# Nanobody design against a Bacillaceae LuxR C-terminal-related regulator

The target was a LuxR C-terminal-related transcriptional regulator from Bacillaceae, possibly a single domain of the full protein. The binding site was a largely helical surface, with hydrophobic side chains set among charged and polar ones, together with a short stretch of loop.

Target sequence: MKTFHDIENALRDYNWMVKEIQRLREELGIVNVSMTAKYGIESTLPKGNGTSNPVENEVISRERKQKTLNKFEKKVKFIEEHSVCIEDDRELTVLNCMLDGMSIVSISQHMGFSERKVYSIKDEIVNKMKKNAGNAEFAGIAG

Starting nanobody (VHH) sequence: QVQLQESGGGLVQAGGSLRLSCAASGNISNIYEMGWYRQAPGKEREFVAAITSDGGTNYADSVKGRFTISRDNAKNTVYLQMNSLKPEDTAVYYCASLLVDYWGQGTQVTVSS

A model of the two together, with the target as the first chain:
Amino acid sequence: MKTFHDIENALRDYNWMVKEIQRLREELGIVNVSMTAKYGIESTLPKGNGTSNPVENEVISRERKQKTLNKFEKKVKFIEEHSVCIEDDRELTVLNCMLDGMSIVSISQHMGFSERKVYSIKDEIVNKMKKNAGNAEFAGIAG
Amino acid sequence: QVQLQESGGGLVQAGGSLRLSCAASGNISNIYEMGWYRQAPGKEREFVAAITSDGGTNYADSVKGRFTISRDNAKNTVYLQMNSLKPEDTAVYYCASLLVDYWGQGTQVTVSS
């Protein structure tokens, strides 16, 4: 999540990604636990050893689902972690609408702005989040 | 980085009510899923309730019908209304953001028989 386009894509995809995370968690039996508690519990529990082909296929399928889940969680985590830097009322409104899955056209109709104006606000949101992530990376290294 | 602070815990008699609050240091309207967990002494931390930004709620079976989770994004606060409390509800209650994995320090709830 380092480029303008990465952040822009994650904002566009946020609404369906959060719903897909819930669906994948349910399929994997990982319901309503934090990332820290989930990883800590799973890593300390004994894992099954090699098994027959049908059980092996289930293990491979679960690993693929877990990898996909982790990918989406990382993207959503980035958006939620860095969107807190957005304080301007118009930017917050555009951001919240995007996170609700609204298109630029729908947002423009909602706010009474031109589509070009909404794109400009979205670009500012993305730039602020990118800058915030760069600053947080610095602070995270220091602490 | 969002910091979470719980309040509203305390000692209450069985059948009583408490309202827990979780104040966030940032705008939680952008955090999809917020929730409450609890941990009794000697037990694993367990899920209590969750609320999504679009208003969806989910409850543990043990609290369904007695507890109500809500969120007020304008106040950056999540609430847990606990009614008909039982001694088995005694625990430290934690507020959390599930995806970003932010946790509060917890608030003690003690339900006496």

Every structure and binding outcome here was a prediction, with no measured affinity to support it. Residues are numbered sequentially along each chain, without an antibody numbering scheme. Each candidate was made by swapping residues in the best design so far and was compared with that design.

In the starting model, the binder's CDR1 supplied most of the polar contacts. Its Ser29 hydrogen-bonded to target Asn96, while its Asn30 bonded to target Tyr14 and Ser83 and rested against target Leu95 and Leu99. Binder Tyr32 lay against target Val18 and Gln22 and made a backbone hydrogen bond to target Glu80. Binder Glu33 formed a hydrogen bond with target Gln22 and a salt bridge with target Arg25.

The binder's CDR3 presented nonpolar side chains: Leu98 against target Asn32, Leu99 against target Glu73 and Val76, and Val100 against target Lys77, Glu80 and Glu81. Framework residues Tyr37 and Phe47 met the target's loop.

## CDR1 and the helical surface

The first candidate, Ile31Tyr + Tyr32Arg + Glu33Tyr, was predicted to bind far worse than the starting design. It could not be placed reliably on the target, so its new contacts were unknown. Binder Ile31 had only grazed the surface, but the other swaps removed the ring lying on target Val18 and the carboxylate paired with target Arg25. Adding a positive charge near that arginine may have compounded the loss.

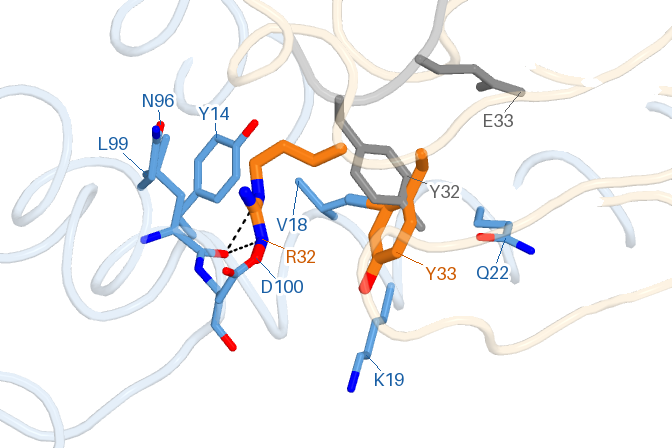
Binder swaps Tyr32Arg + Glu33Tyr, with old side chains in gray, new ones in orange, and target residues including Val18, Lys19 and Gln22 in blue. In every panel, a dashed line is a polar contact in that particular model; a bond that most other predictions lack is treated as absent in the text.

Asn30Ala + Ile31Leu + Glu33Thr was predicted to destabilize the complex severely, and gave no dependable binding geometry. Alanine lacked the amide that binder Asn30 had offered near target Ser83, and the short, neutral threonine could not form a salt bridge with target Arg25. Either loss might have mattered, but the swaps could not be judged separately.

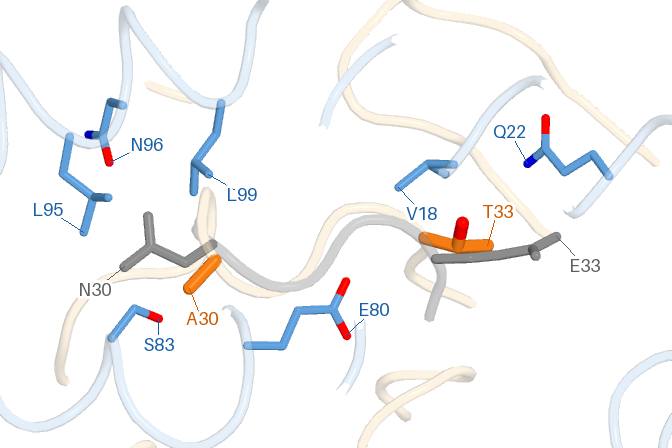
Binder swaps Asn30Ala + Glu33Thr, shown with target Gln22, Ser83, Leu95 and Leu99.

For Asn30Asp + Ile31Arg + Asp101Val, the prediction was a large impairment of binding. The placement was uncertain here too, and the starting design stayed. Aspartate kept roughly the shape of binder Asn30 but brought a charge to a position beside target Leu95 and Leu99, where shedding water could have been costly. The arginine added another charge next door, while binder Asp101 had had only a marginal contact with target Met35 to lose.

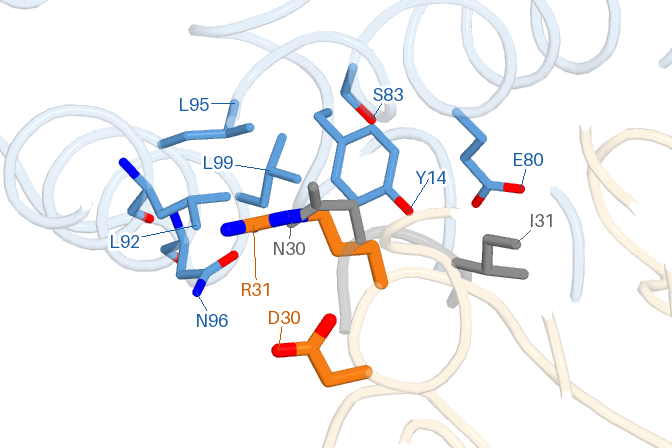
Binder swaps Asn30Asp + Ile31Arg laid onto the earlier design's pose, with target Tyr14, Glu80, Ser83 and Leu95.

## CDR1 and CDR3 around target Glu80

Ile31Phe + Leu99Phe was predicted to improve binding and became the best design so far. Where binder Ile31 had merely brushed target Tyr14 and Glu80, Phe31 sat against target Glu80 and Val84. Binder Phe99 kept the leucine's contact with target Val76, gave up target Glu73, and reached target Ile21, Arg25 and Glu80. Binder Asn58 also gained a hydrogen bond to the backbone of target Val31.

The broader rings probably covered more of a surface formed by aliphatic residues and the carbon stems of charged ones. Both gained contacts, so neither could take sole credit.

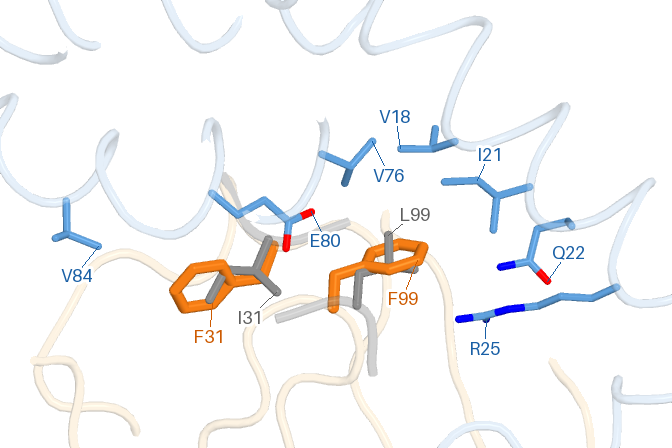
Binder swaps Ile31Phe + Leu99Phe, shown with target Ile21, Arg25, Val76, Glu80 and Val84.

The candidate Phe31Tyr + Phe99Met was predicted to be highly damaging. No trustworthy arrangement of the complex emerged. A flexible methionine may have filled the space between target Ile21 and Val76 less well than a ring, and the tyrosine added a hydroxyl to a side chain that had lain against nonpolar target Val84.

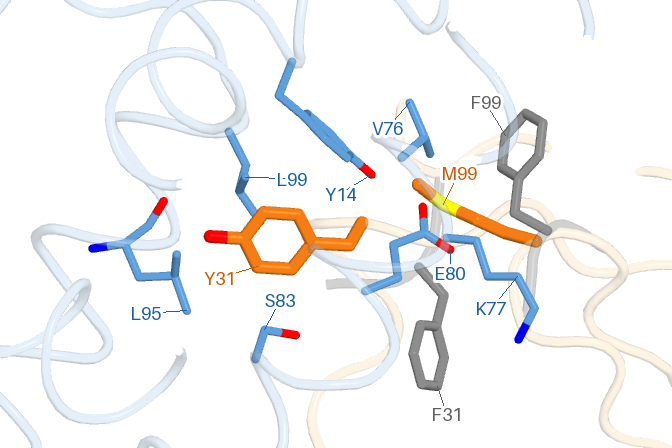
Binder swaps Phe31Tyr + Phe99Met superimposed on the earlier design's pose, with target Tyr14, Val76, Lys77 and Glu80.

Ser29Asp + Asp101Asn was predicted to be tolerated, with binding essentially unchanged, and was not carried forward. Binder Asp29 only skimmed target Asn96, to which the serine had hydrogen-bonded. Binder Asn101 came lightly against target Met35 and Lys38, whereas the aspartate had had no consistent partner in this design. The serine's hydrogen bond therefore seemed dispensable.

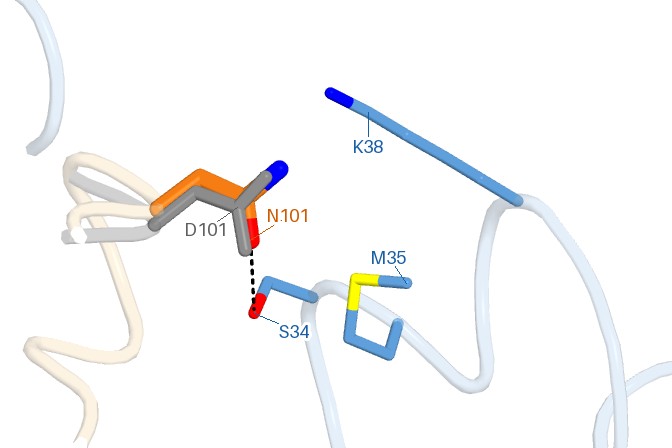
Binder swap Asp101Asn, shown with target Ser34, Met35 and Lys38.

With Ser29Leu + Phe99Gln, the nanobody was predicted to bind much worse, and its position on the target was unresolved. Since losing the bond from binder Ser29 had just been tolerated, suspicion fell on the polar glutamine replacing a ring against target Ile21 and Val76. A penalty from the bulkier leucine remained possible.

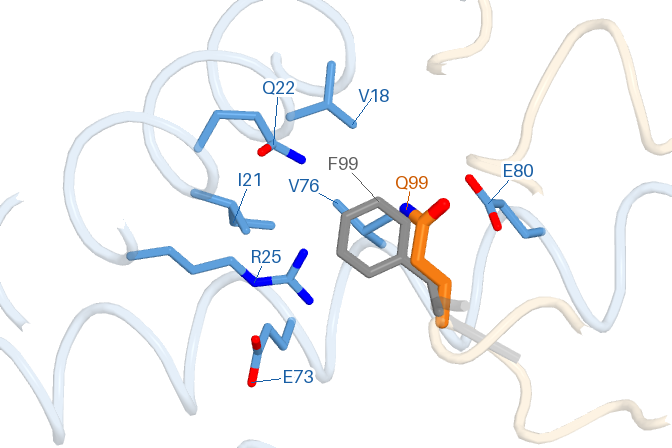
Binder swap Phe99Gln laid onto the earlier design's pose, with target Ile21, Arg25, Val76 and Glu80.

## The target's loop and the interface rim

Gly56Ile + Leu98Ile + Asp101Gly was predicted to stabilize the complex greatly, and all three swaps were kept. Binder Leu98 had by then been making only a glancing contact with target Ser34, whereas Ile98 nestled against target Val33. Binder Phe47 joined it on that valine, binder Phe99 reached target Glu73, and binder Val100 gained a backbone hydrogen bond to target Lys77. In exchange, binder Asn30 left target Ser83, and the hydrogen bonds from binder Glu33 to target Gln22 and from binder Asn58 to target Val31 disappeared.

Binder positions 56 and 101 had no lasting target contact before or after. A closer hydrophobic fit to the loop, perhaps helped by glycine letting CDR3 adjust, was a plausible explanation, although no swap was tested alone.

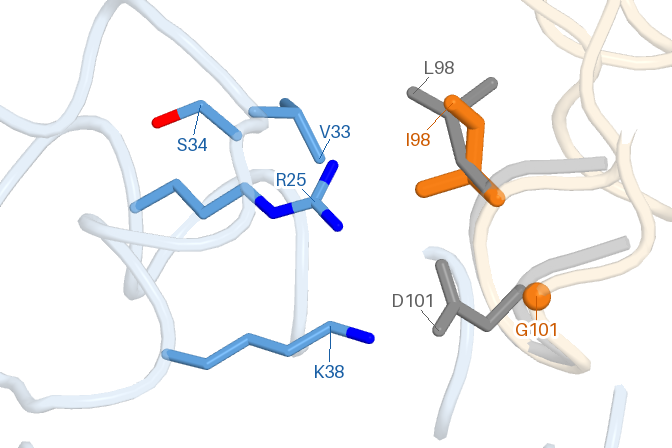
Binder swaps Leu98Ile + Asp101Gly, shown with target Arg25, Val33, Ser34 and Lys38.

Phe31Tyr + Thr52Val was predicted to impair binding and was set aside. Binder Tyr31 stayed against target Glu80 but lost the phenylalanine's contact with target Val84. At binder position 52, threonine and valine alike scarcely reached target Gln22. The visible change pointed to the tyrosine, whose hydroxyl may have fitted poorly, without excluding a cost from the valine.

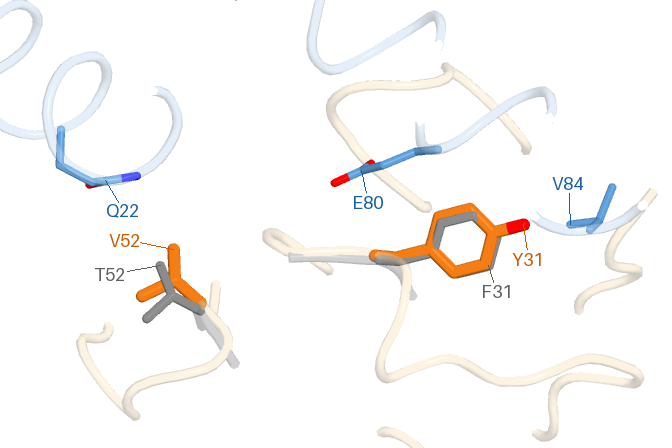
Binder swaps Phe31Tyr + Thr52Val, shown with target Gln22, Glu80 and Val84.

The pair Ile28Leu + Tyr102Asn was predicted to be advantageous and entered the best design so far. Neither residue at binder position 28 engaged the target consistently, and binder Asn102 dropped the tyrosine's faint contact with target Glu81. Binder Asn30 returned to target Ser83, but otherwise the contacts did not explain the gain.

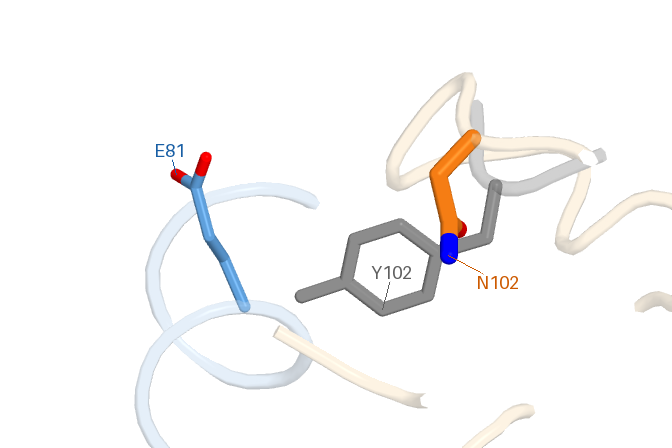
Binder swap Tyr102Asn, shown with target Glu81.

Much worse binding was predicted for Phe31Tyr + Ile98Gly. Binder Tyr31 lay against target Glu80, as Phe31 had in the best design so far, but binder Gly98 had no side chain to hold target Val33. New contacts from binder Asn30 to target Leu99 and from binder Phe99 to target Lys77 did not compensate. The drop exceeded that of Phe31Tyr + Thr52Val, suggesting that the isoleucine mattered, through its loop contact or by restraining CDR3.

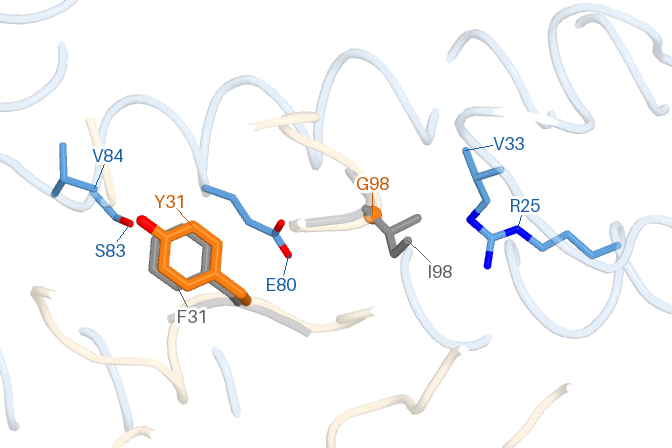
Binder swaps Phe31Tyr + Ile98Gly, shown with target Val33, Glu80 and Val84.

## The binder's rings against the helices

Tyr32Leu + Val100Tyr was predicted to destabilize the complex strongly, leaving no well-defined docking arrangement. Leucine may have covered target Val18 and Gln22 less fully than the ring of binder Tyr32. Tyrosine, in turn, may have been too large for the place of binder Val100, which sat close enough to target Lys77 for a backbone hydrogen bond.

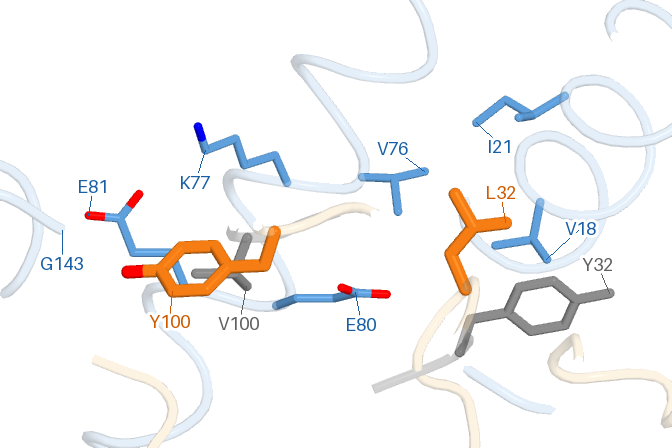
Binder swaps Tyr32Leu + Val100Tyr, shown with target Val18, Lys77, Glu80 and Glu81.

The candidate Phe31Arg + Phe99Ser was predicted to be very damaging, and its modelled position was too uncertain to interpret. Serine was probably too small and polar to span target Ile21, Glu73, Val76 and Glu80 as binder Phe99 had. Arginine at binder position 31 could in principle have paired with target Glu80, but any such attraction failed to rescue the candidate.

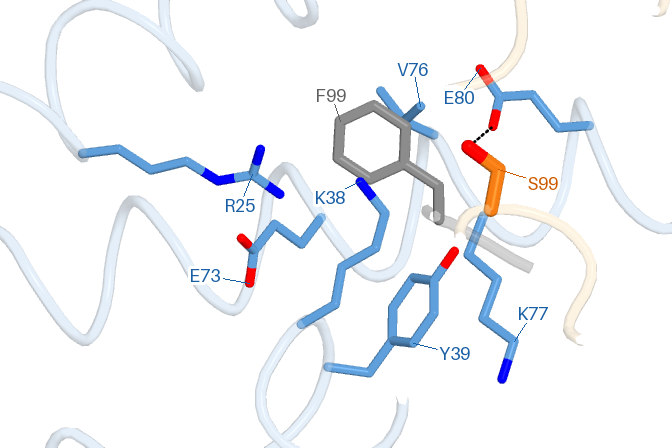
Binder swap Phe99Ser, shown with target Arg25, Glu73, Val76 and Glu80.

Asp54Glu + Phe99Tyr was predicted to bind about as well as the best design so far, which was retained. Binder Tyr99 met the same target residues as the phenylalanine, suggesting that this position had room for a hydroxyl on the ring. Binder Glu54, like the shorter aspartate, only grazed target Lys19. Binder Glu33 recovered its hydrogen bond to target Gln22 without evident net benefit.

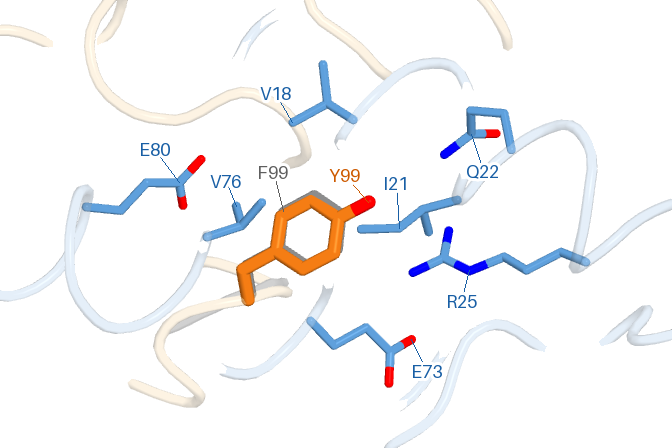
Binder swap Phe99Tyr, shown with target Ile21, Glu73, Val76 and Glu80.

Asn30Phe + Phe31His was predicted to be neutral for binding and was not adopted. CDR1 nevertheless changed partners. Binder Phe30 leaned on target Asn96 instead of Ser83, while binder His31 left target Glu80, made a backbone hydrogen bond to target Tyr14, bonded to target Asn96 and rested on target Leu99. Binder Asn27 and Leu28 reached target Leu92, and the latter also met target Leu95. These gains apparently offset binder Tyr32 losing its hold on target Val18, Gln22 and Glu80.

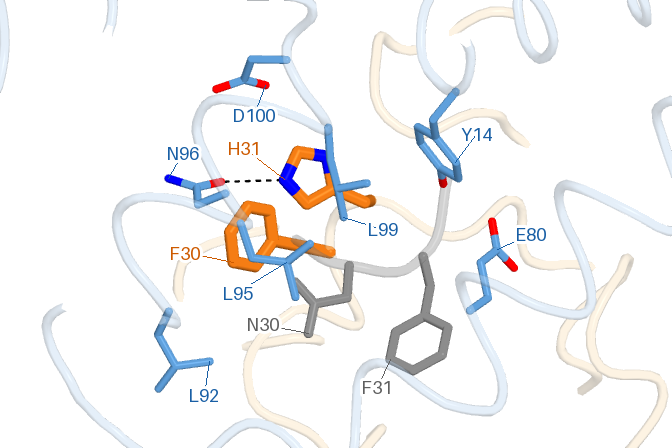
Binder swaps Asn30Phe + Phe31His, shown with target Tyr14, Leu92, Leu95, Asn96 and Leu99.

## The interface as a whole

The best design overall carried Ile28Leu + Ile31Phe + Gly56Ile + Leu98Ile + Leu99Phe + Asp101Gly + Tyr102Asn. It was predicted to bind far better than the starting nanobody, and its interface was modelled with confidence.

Final sequence: QVQLQESGGGLVQAGGSLRLSCAASGNLSNFYEMGWYRQAPGKEREFVAAITSDGITNYADSVKGRFTISRDNAKNTVYLQMNSLKPEDTAVYYCASIFVGNWGQGTQVTVSS

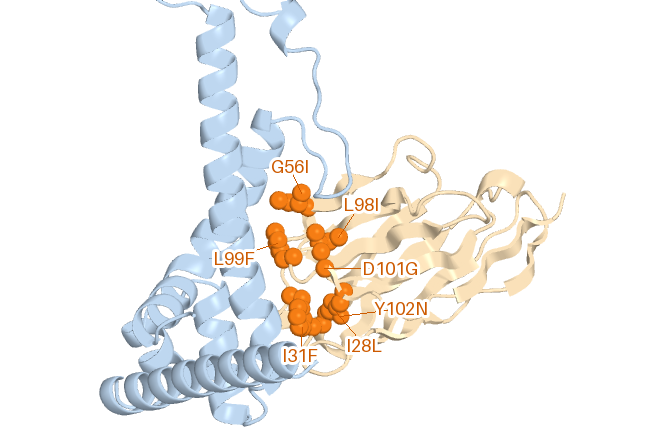
The whole final complex, with the target in pale blue, the binder in pale orange, and side chains that differ from the start as orange spheres.

The predictions favored a hydrophobic run in the binder's CDR3: isoleucine at 98 against target Val33, phenylalanine or tyrosine at 99 across target Ile21 and Val76, and a compact valine at 100 beside target Lys77, Glu80 and Glu81. In the binder's CDR1 they favored Phe31 against target Glu80, along with the original Asn30 on target Ser83, Tyr32 on target Val18 and Gln22, and acidic Glu33 paired with target Arg25. Binder Phe30 with His31 offered a comparable alternative. Binder Leu28, Ile56, Gly101 and Asn102 arrived in improved candidates but held no steady contacts, so their individual worth remained unclear.

The predictions disfavored candidates with glycine at binder position 98, with methionine, glutamine or serine at 99, or with tyrosine or arginine at 31. The same held for those that put alanine or aspartate at binder position 30 or replaced binder Tyr32, Glu33 or Val100, although all these warnings came from combined swaps. Overall, the models favored close nonpolar packing on the target's helices and loop, with the salt bridge to target Arg25 preserved, and they tolerated the loss of several hydrogen bonds.